An arginine beside a strip of helical leucines marks this site on the target, a potassium transporter from Halobacteriales (the sequence may cover just one domain). The starting design is a 65-residue helical minibinder.

Target: MTLRTRLEGALAGSSAPSLLVVTDSYVGSTLVADFESVADVGLVTDSERVAERAPDGVRTDVGDLTTPRTLAVGAEATVAVVALGRDRQALLVTQLLRTQFDVGAVVVLLDDPERHDVVDDVATHVVCGSSCLSGELGDALEQALPEPSESHS

Starting binder: MVKKRYLKIRSLLAADSEESFKKYVKEMNEFRKEFKKSGDPKLREEMKKYFEELVEAHRKKWKKD

Structure prediction before any mutation:
């Protein structure tokens, strides 16, 4: 069952899930575009270029990601994704979301895999971006390499 | 008691090692959990104040990161 199908199922008897995405990159704007039709989505970013990529129906705010005022666009969020390239900033934002806005499920993008254990205590789910990207780049490298020749001679 | 704990967490934040940063994160998270479950309004307000000071110190230390 896809994430889209799970979200659509949640809509069947109640309000749409409220998703907040806090991001400094196109990872976040891409994610928002994927879910804007099945959830009530907010986007907070410090990048005007990222904000320009958000679909028109998405509530978007541009500002300092580490201030509670900027995060307030997602005050009613049931789930949040913190997709930032800087782990220390991501940890601070996550603490704010869990404490000031009581967001119960926070998915955090982590850059440094050596920090996994401490981030795991703060977030509800952790995705290590460096590990994921390394894996995808390795797969692409493997596909780009010539096939080893086989000889019957 | 709360102040002593705040000062410990603040000193971990101020140090410049990865080890201290990891300890800071763990202590900050434990402080948050205690703050959120406290039923004493005076204690909650005092802990909220220190938590907000830690947030600001964290923000200022790595603002340029």
């Amino acid at each position: 069952m896809t994430l889209r199908t799970r979200l659509e199922g949640a809509l069947a008897g109640s309000s749409a899930p409220s998703l907040l995405v806090v991001t400094d990159s196109y990872v976040g704007s891409t994610l928002v575009a994927d879910f804007e039709s099945v959830a009530d989505v907010g986007l907070v970013t410090d990048s005007e270029r990222v904000a320009e990529r958000a679909p028109d129906g998405v509530r978007t705010d541009v500002g300092d990601l580490t201030t509670p005022r900027t995060l307030a666009v997602g005050a009613e969020a049931t789930v949040a994704v913190v997709a930032l390239g800087r782990d220390r900033q991501a940890l601070l934002v996550t603490q704010l979301l869990r404490t000031q806005f009581d967001v119960g499920a926070v998915v955090v993008l982590l850059d440094d895999p050596e920090r996994h254990d401490v981030v795991d205590d703060v977030a509800t789910h952790v995705v290590c971006g460096s590990s994921c990207l390394s894996g995808e780049l390795g797969d692409a490298l493997e596909q780009a390499l010539p096939e080893p020749s086989e000889s019957h001679s | 008691m709360v102040k002593k704990r705040y000062l410990k967490i603040r000193s971990l934040l101020a140090a410049d090692s990865e080890e201290s940063f990891k300890k800071y994160v763990k202590e900050m998270n434990e402080f948050r959990k205690e703050f959120k479950k406290s039923g004493d309004p005076k204690l909650r307000e005092e802990m909220k104040k220190y938590f907000e000071e830690l947030v600001e110190a964290h923000r200022k230390k790595w603002k340029k990161d």

The structures here are predictions, and every binding outcome is computed from them rather than measured. Each mutant is built on the current lead and compared with it. Changes are always in the binder, while D64 and all residues numbered above 65 are the target's.

The first mutant combines K48M, H58Y and D65Q. K48 has no stable contact, H58 hydrogen-bonds to the backbone of target R88 and rests on L92, and the binder's D65 forms a salt bridge with R88 and a backbone bond to R86. With these changes, binding is predicted to improve, and the mutant becomes the current lead. Y58 keeps the histidine's contacts and also lies against R88, Q65 hydrogen-bonds to R88 and the D87 backbone, and M48 stays clear. Fuller packing around the arginine may outweigh the lost salt bridge, though no change is tested alone.

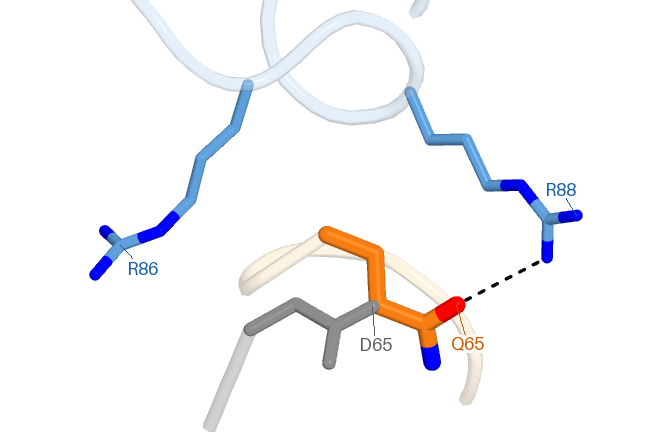
D65Q beside target R86 and R88, with the old side chain gray, the new one orange and target residues blue. These views use one predicted model apiece and draw its polar contacts as dashes; the text goes by what most predictions agree on, which may be fewer bonds.

K33R, F51M and W62F replace a lysine paired with target D121, a ring on T99 and a ring on R88. This mutant is predicted to lose affinity. R33 keeps the salt bridge and F62 reaches T66, R86, R88, Q89 and L92, but M51 only grazes T99. Looser packing at 51 may be the cost.

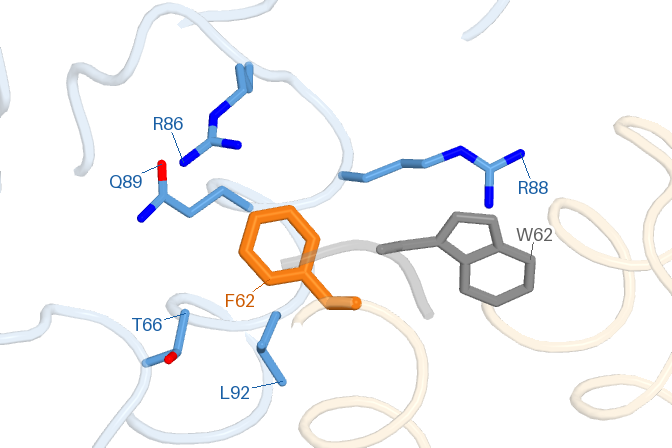
W62F with target T66, R86, R88, Q89 and L92.

R32E, F51V and R59K alter two residues resting on target T99, plus an arginine that bonds to D64 and T66 and lies on L92. Once they are introduced, the modelled interaction weakens. E32 gains a salt bridge to R98 and V51 still meets T99, while K59 keeps its polar bonds but leaves L92. The new charge pair apparently cannot offset the smaller side chains at 51 and 59.

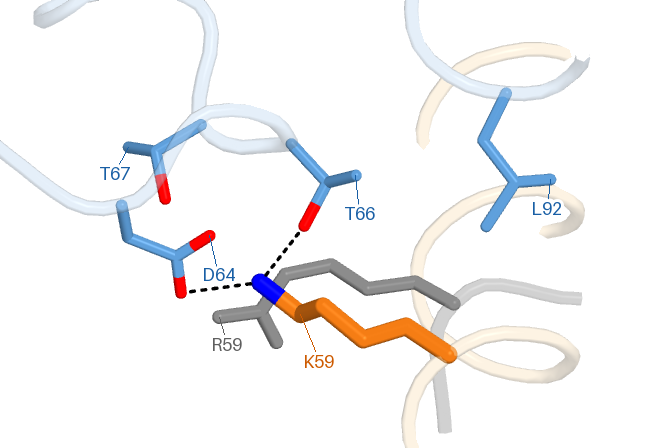
R59K with target D64, T66, T67 and L92.

In E46I, V55T and K63A, the glutamate has no lasting contact, the valine brushes target L92 and L96, and the lysine lies on T66 with its backbone bonded to Q89. The mutant is predicted to bind more strongly, and it becomes the current lead. T55 settles onto both leucines, A63 keeps the backbone bond and I46 remains off the interface. Binder F51 now spans Q95, L96 and T99, so helix 3 may be seated more closely, though the credit cannot be divided.

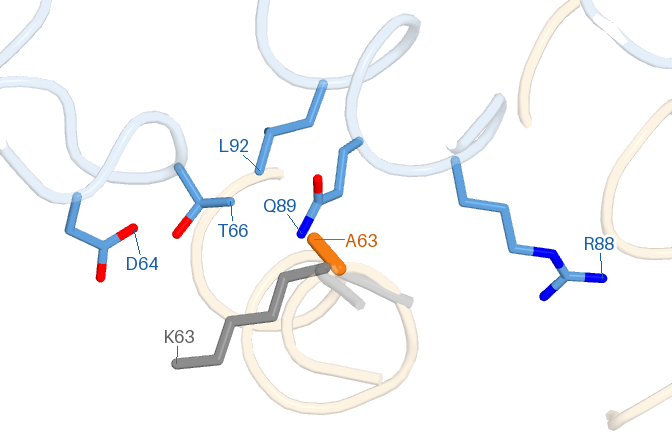
K63A with target D64, T66, R88, Q89 and L92.

K49M, F51M and W62F change a lysine with no target partner, the ring spanning Q95, L96 and T99, and the ring on R88. Binding is expected to be badly compromised. M49 touches nothing and F62 stays on R88, but M51 holds only T99, and binder V25, M28 and F35 lose contacts. The ring at 51 may help seat helix 2 as well.

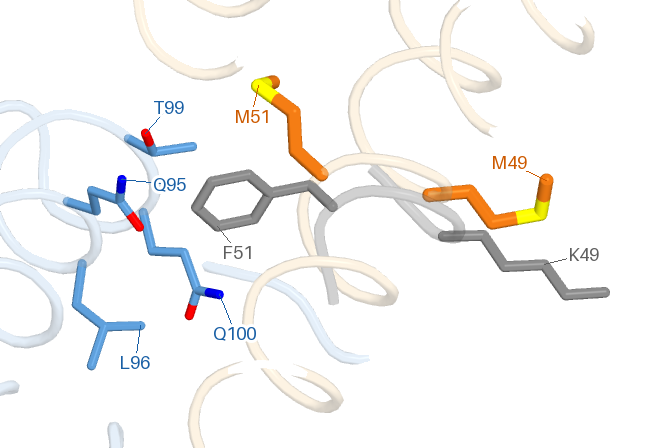
F51M and K49M with target Q95, L96, T99 and Q100.

Of the residues in K26R, K33R and L43A, only K26 makes steady contact, on target V118. The mutant is expected to keep roughly the same affinity, and the current lead stays. R26 adds a salt bridge to D117, R33 pairs with D120 and D121, and A43 remains out of contact. These exposed charge pairs may be worth little, or be offset as binder V25 leaves L91 and F21 leaves R115.

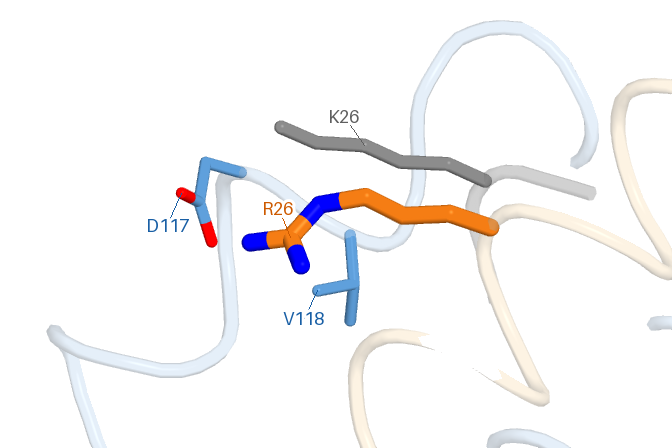
K26R with target D117 and V118.

K22R, V25M and W62F act on a lysine that bonds to the target's E114 backbone and touches V118, a valine between L91 and V118, and the tryptophan on R88. With them in place, the predicted interaction weakens. R22 adds a salt bridge to D117 and F62 keeps R88, but M25 trades V118 for Q95, and binder K26 also leaves V118. A compact valine may fit this spot better.

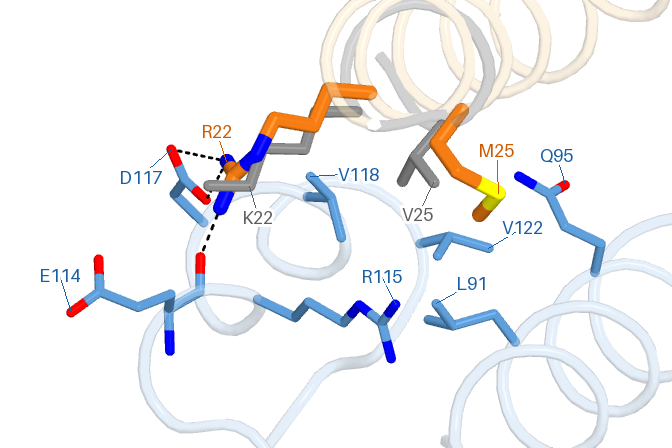
K22R and V25M with target L91, Q95, E114, R115, D117, V118 and V122.

Y24L, F51M and R59K replace a tyrosine skimming target Q95, the ring over Q95, L96 and T99, and the arginine joining D64, T66 and L92. The mutant is expected to bind far more weakly. L24 has no stable contact, M51 retains only T99, and K59 keeps D64 but moves its hydrogen bond to T67 and leaves L92. Reduced cover of the leucines is a plausible cause.

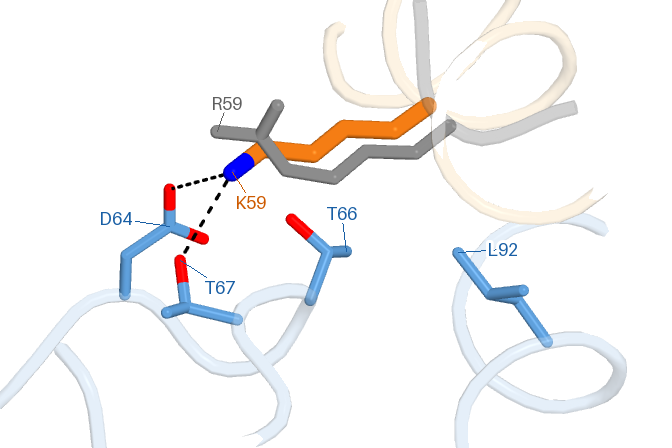
R59K with target D64, T66, T67 and L92.

F51W, E52H and R59Y alter the same ring and arginine, along with a glutamate grazing target Q100. Binding is predicted to suffer greatly. W51 keeps the phenylalanine's partners and H52 rests on Q100, while Y59 lies on T66 and L92 without the salt bridge to D64 or the hydrogen bond to T66. Those lost bonds may matter, and the larger ring at 51 may fit less well.

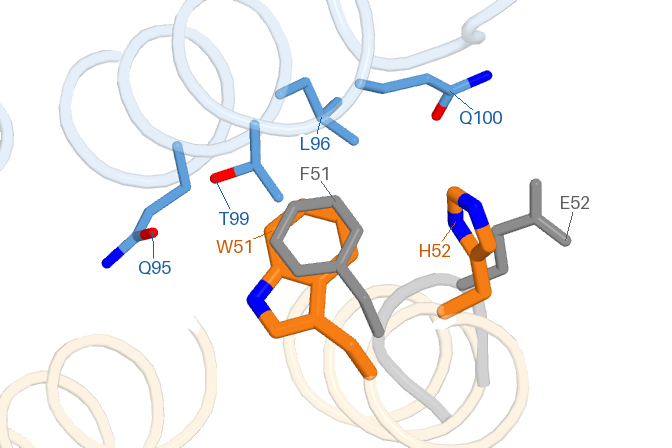
F51W and E52H with target Q95, L96, T99 and Q100.

F21Y, R32Q and F51T change a ring among target R88, L91 and R115, an arginine against the like-charged R98, and the ring over L96. This mutant is predicted to lose much of its affinity. Y21 keeps the same partners and Q32 shifts to T99, but T51 loses contact, and binder F35 and M48 leave T99. A small polar residue at 51 probably leaves this patch poorly filled.

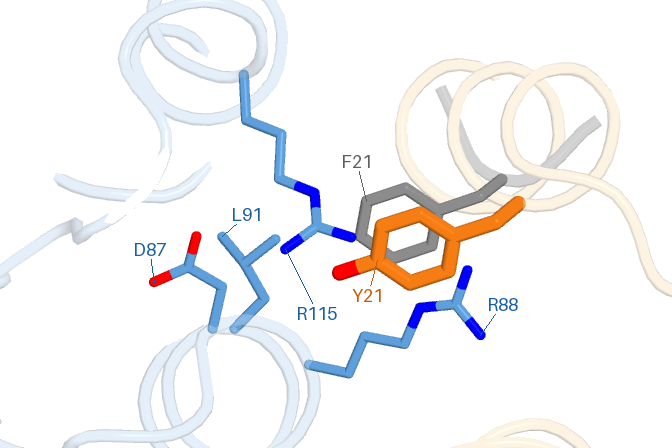
F21Y with target D87, R88, L91 and R115.

Y24S, K26L and N29M all fall on helix 2, where Y24 skims target Q95, K26 rests on V118, and N29 bonds to the D121 backbone and touches V122. Once they are introduced, the computed interaction weakens sharply. The binder cannot be placed reliably, so there are no contacts to explain the result, although methionine cannot make the asparagine's side-chain bond.

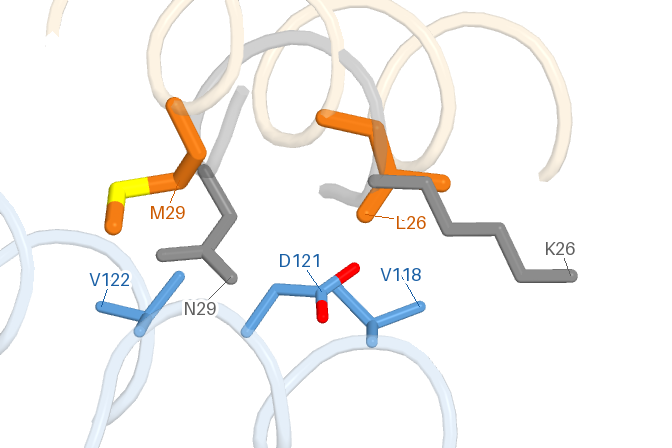
N29M and K26L with target V118, D121 and V122.

F21M, F51M and Q65R replace the ring among target R88, L91 and R115, the ring over L96, and a terminal glutamine whose backbone bonds to R86. The mutant is predicted to show weaker binding than the current lead. M21 loses R115, M51 has no stable contact, and R65 merely brushes D64, R86 and Q89. Flexible methionines seem to be poor substitutes for these flat rings.

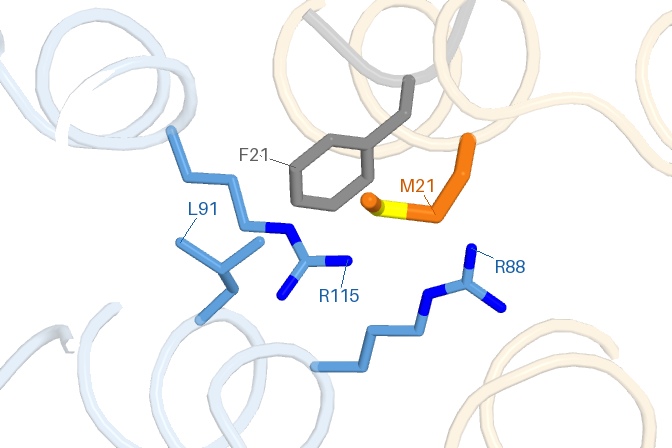
F21M with target R88, L91 and R115.

E18N, F51N and Y58V remove a glutamate paired with target R88 and R115, the ring over L96, and the tyrosine on R88 and L92. Binding is expected to be severely compromised. No dependable bound arrangement emerges, so any reason is tentative, but the binder gives up a complementary charge and two aromatic surfaces at once.

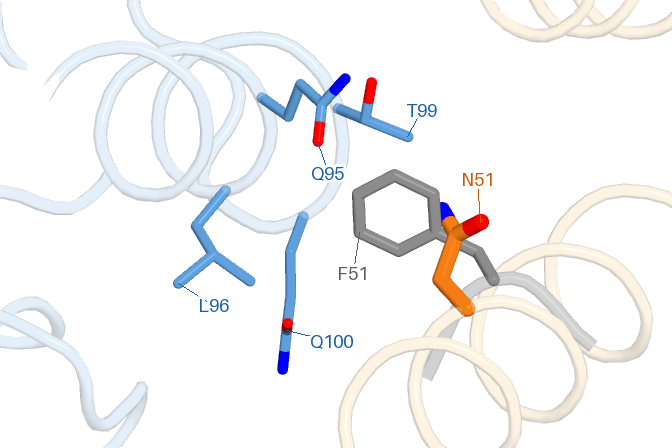
F51N, with the mutant laid onto the current lead's pose, beside target Q95, L96, T99 and Q100.

F35H, R59N and Q65W change a ring on target T99, the arginine paired with D64, and the glutamine bonded to R86. The mutant is expected to lose a great deal of affinity. H35 loses contact, N59 keeps T66 and L92 but not D64, and W65 only grazes R86. Thinner packing at T99 and the missing salt bridge could both contribute.

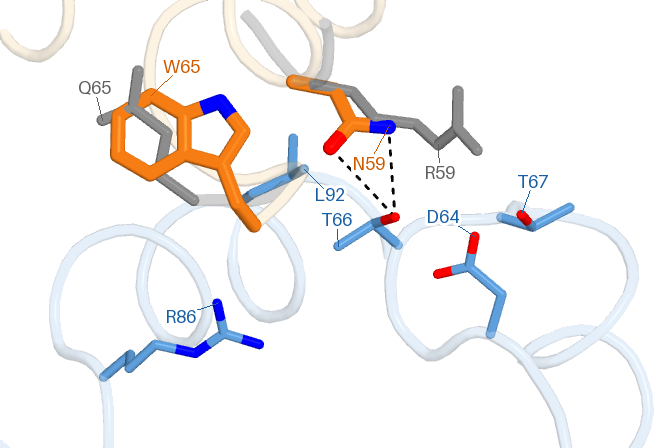
R59N and Q65W with target D64, T66, T67, R86 and L92.

N29Y, K36E and A63M affect the asparagine on target D121 and V122, a lysine paired with D102, and the alanine bonded through its backbone to Q89. With them in place, the modelled interaction weakens greatly. Y29 keeps its partners, E36 loses D102, and M63 lies on T66, R88, Q89 and L92 without the backbone bond. Charge reversal near D102 is a likely cost, and the added bulk may shift the binder.

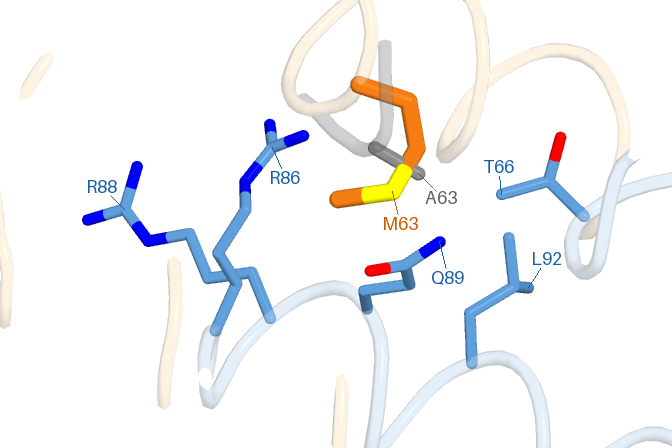
A63M with target T66, R86, R88, Q89 and L92.

K22I, R32Q and Y58F replace the lysine bonded to the target's E114 backbone, the arginine on R98, and the tyrosine bonded to the R88 backbone. The mutant is predicted to bind much more weakly. I22 keeps only V118, Q32 moves to T99, and F58 lies on L91 and L92, away from R88. Neither I22 nor F58 has a side-chain donor, which suggests that the lost hydrogen bonds matter.

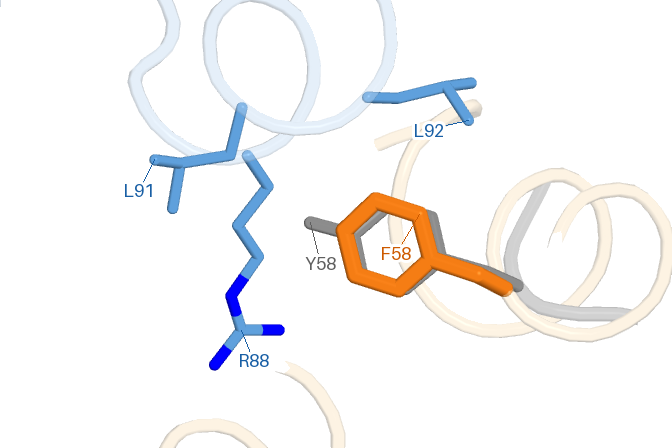
Y58F with target R88, L91 and L92.

K8R, F51M and W62F change a helix 1 lysine with no target partner and the rings over L96 and R88. Binding is expected to be greatly impaired. R8 touches nothing, F62 stays on R88, M51 loses contact, and binder V25, M28 and F35 again lose their packing. The echo of the K49M mutant points to the shared F51M and W62F, with the contacts implicating 51 more.

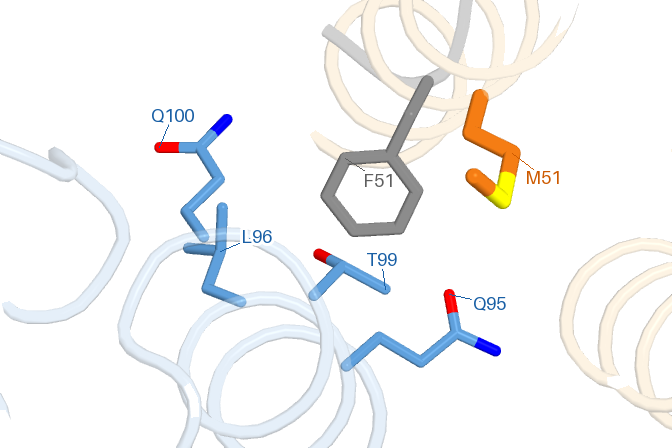
F51M with target Q95, L96, T99 and Q100.

The best design overall carries E46I, K48M, V55T, H58Y, K63A and D65Q. Its interface is modelled with confidence, and it is predicted to bind far better than the start.

Final binder: MVKKRYLKIRSLLAADSEESFKKYVKEMNEFRKEFKKSGDPKLREIMMKYFEELTEAYRKKWAKQ

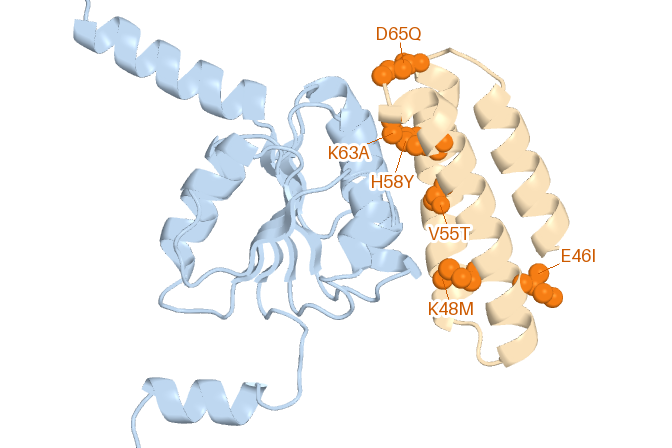
The final complex, with the target pale blue, the binder pale orange and side chains that differ from the start as orange spheres.

The predictions favor a binder whose helices 2 and 3 cover the target's strip from R88 to T99. Around R88 they favor aromatic F21, Y58 and W62, with Y58 also bonding to the target backbone and acidic E18 bridging R88 and R115. Along the strip they favor compact V25 and T55 on the leucines, F51 across Q95, L96 and T99, and hydrophobic F35 and M48 on T99. Every mutant that replaces F51 fares worse, though always with other changes present.

At the edges, the models prefer basic R59 facing target D64 and K36 facing D102, donors K22 and N29 for the E114 and D121 backbones, and a small residue at 63. They argue against trading the rings for methionine or small polar residues, removing those donors and charges, or counting on extra salt bridges to D117, D120 or R98 to make up for lost packing.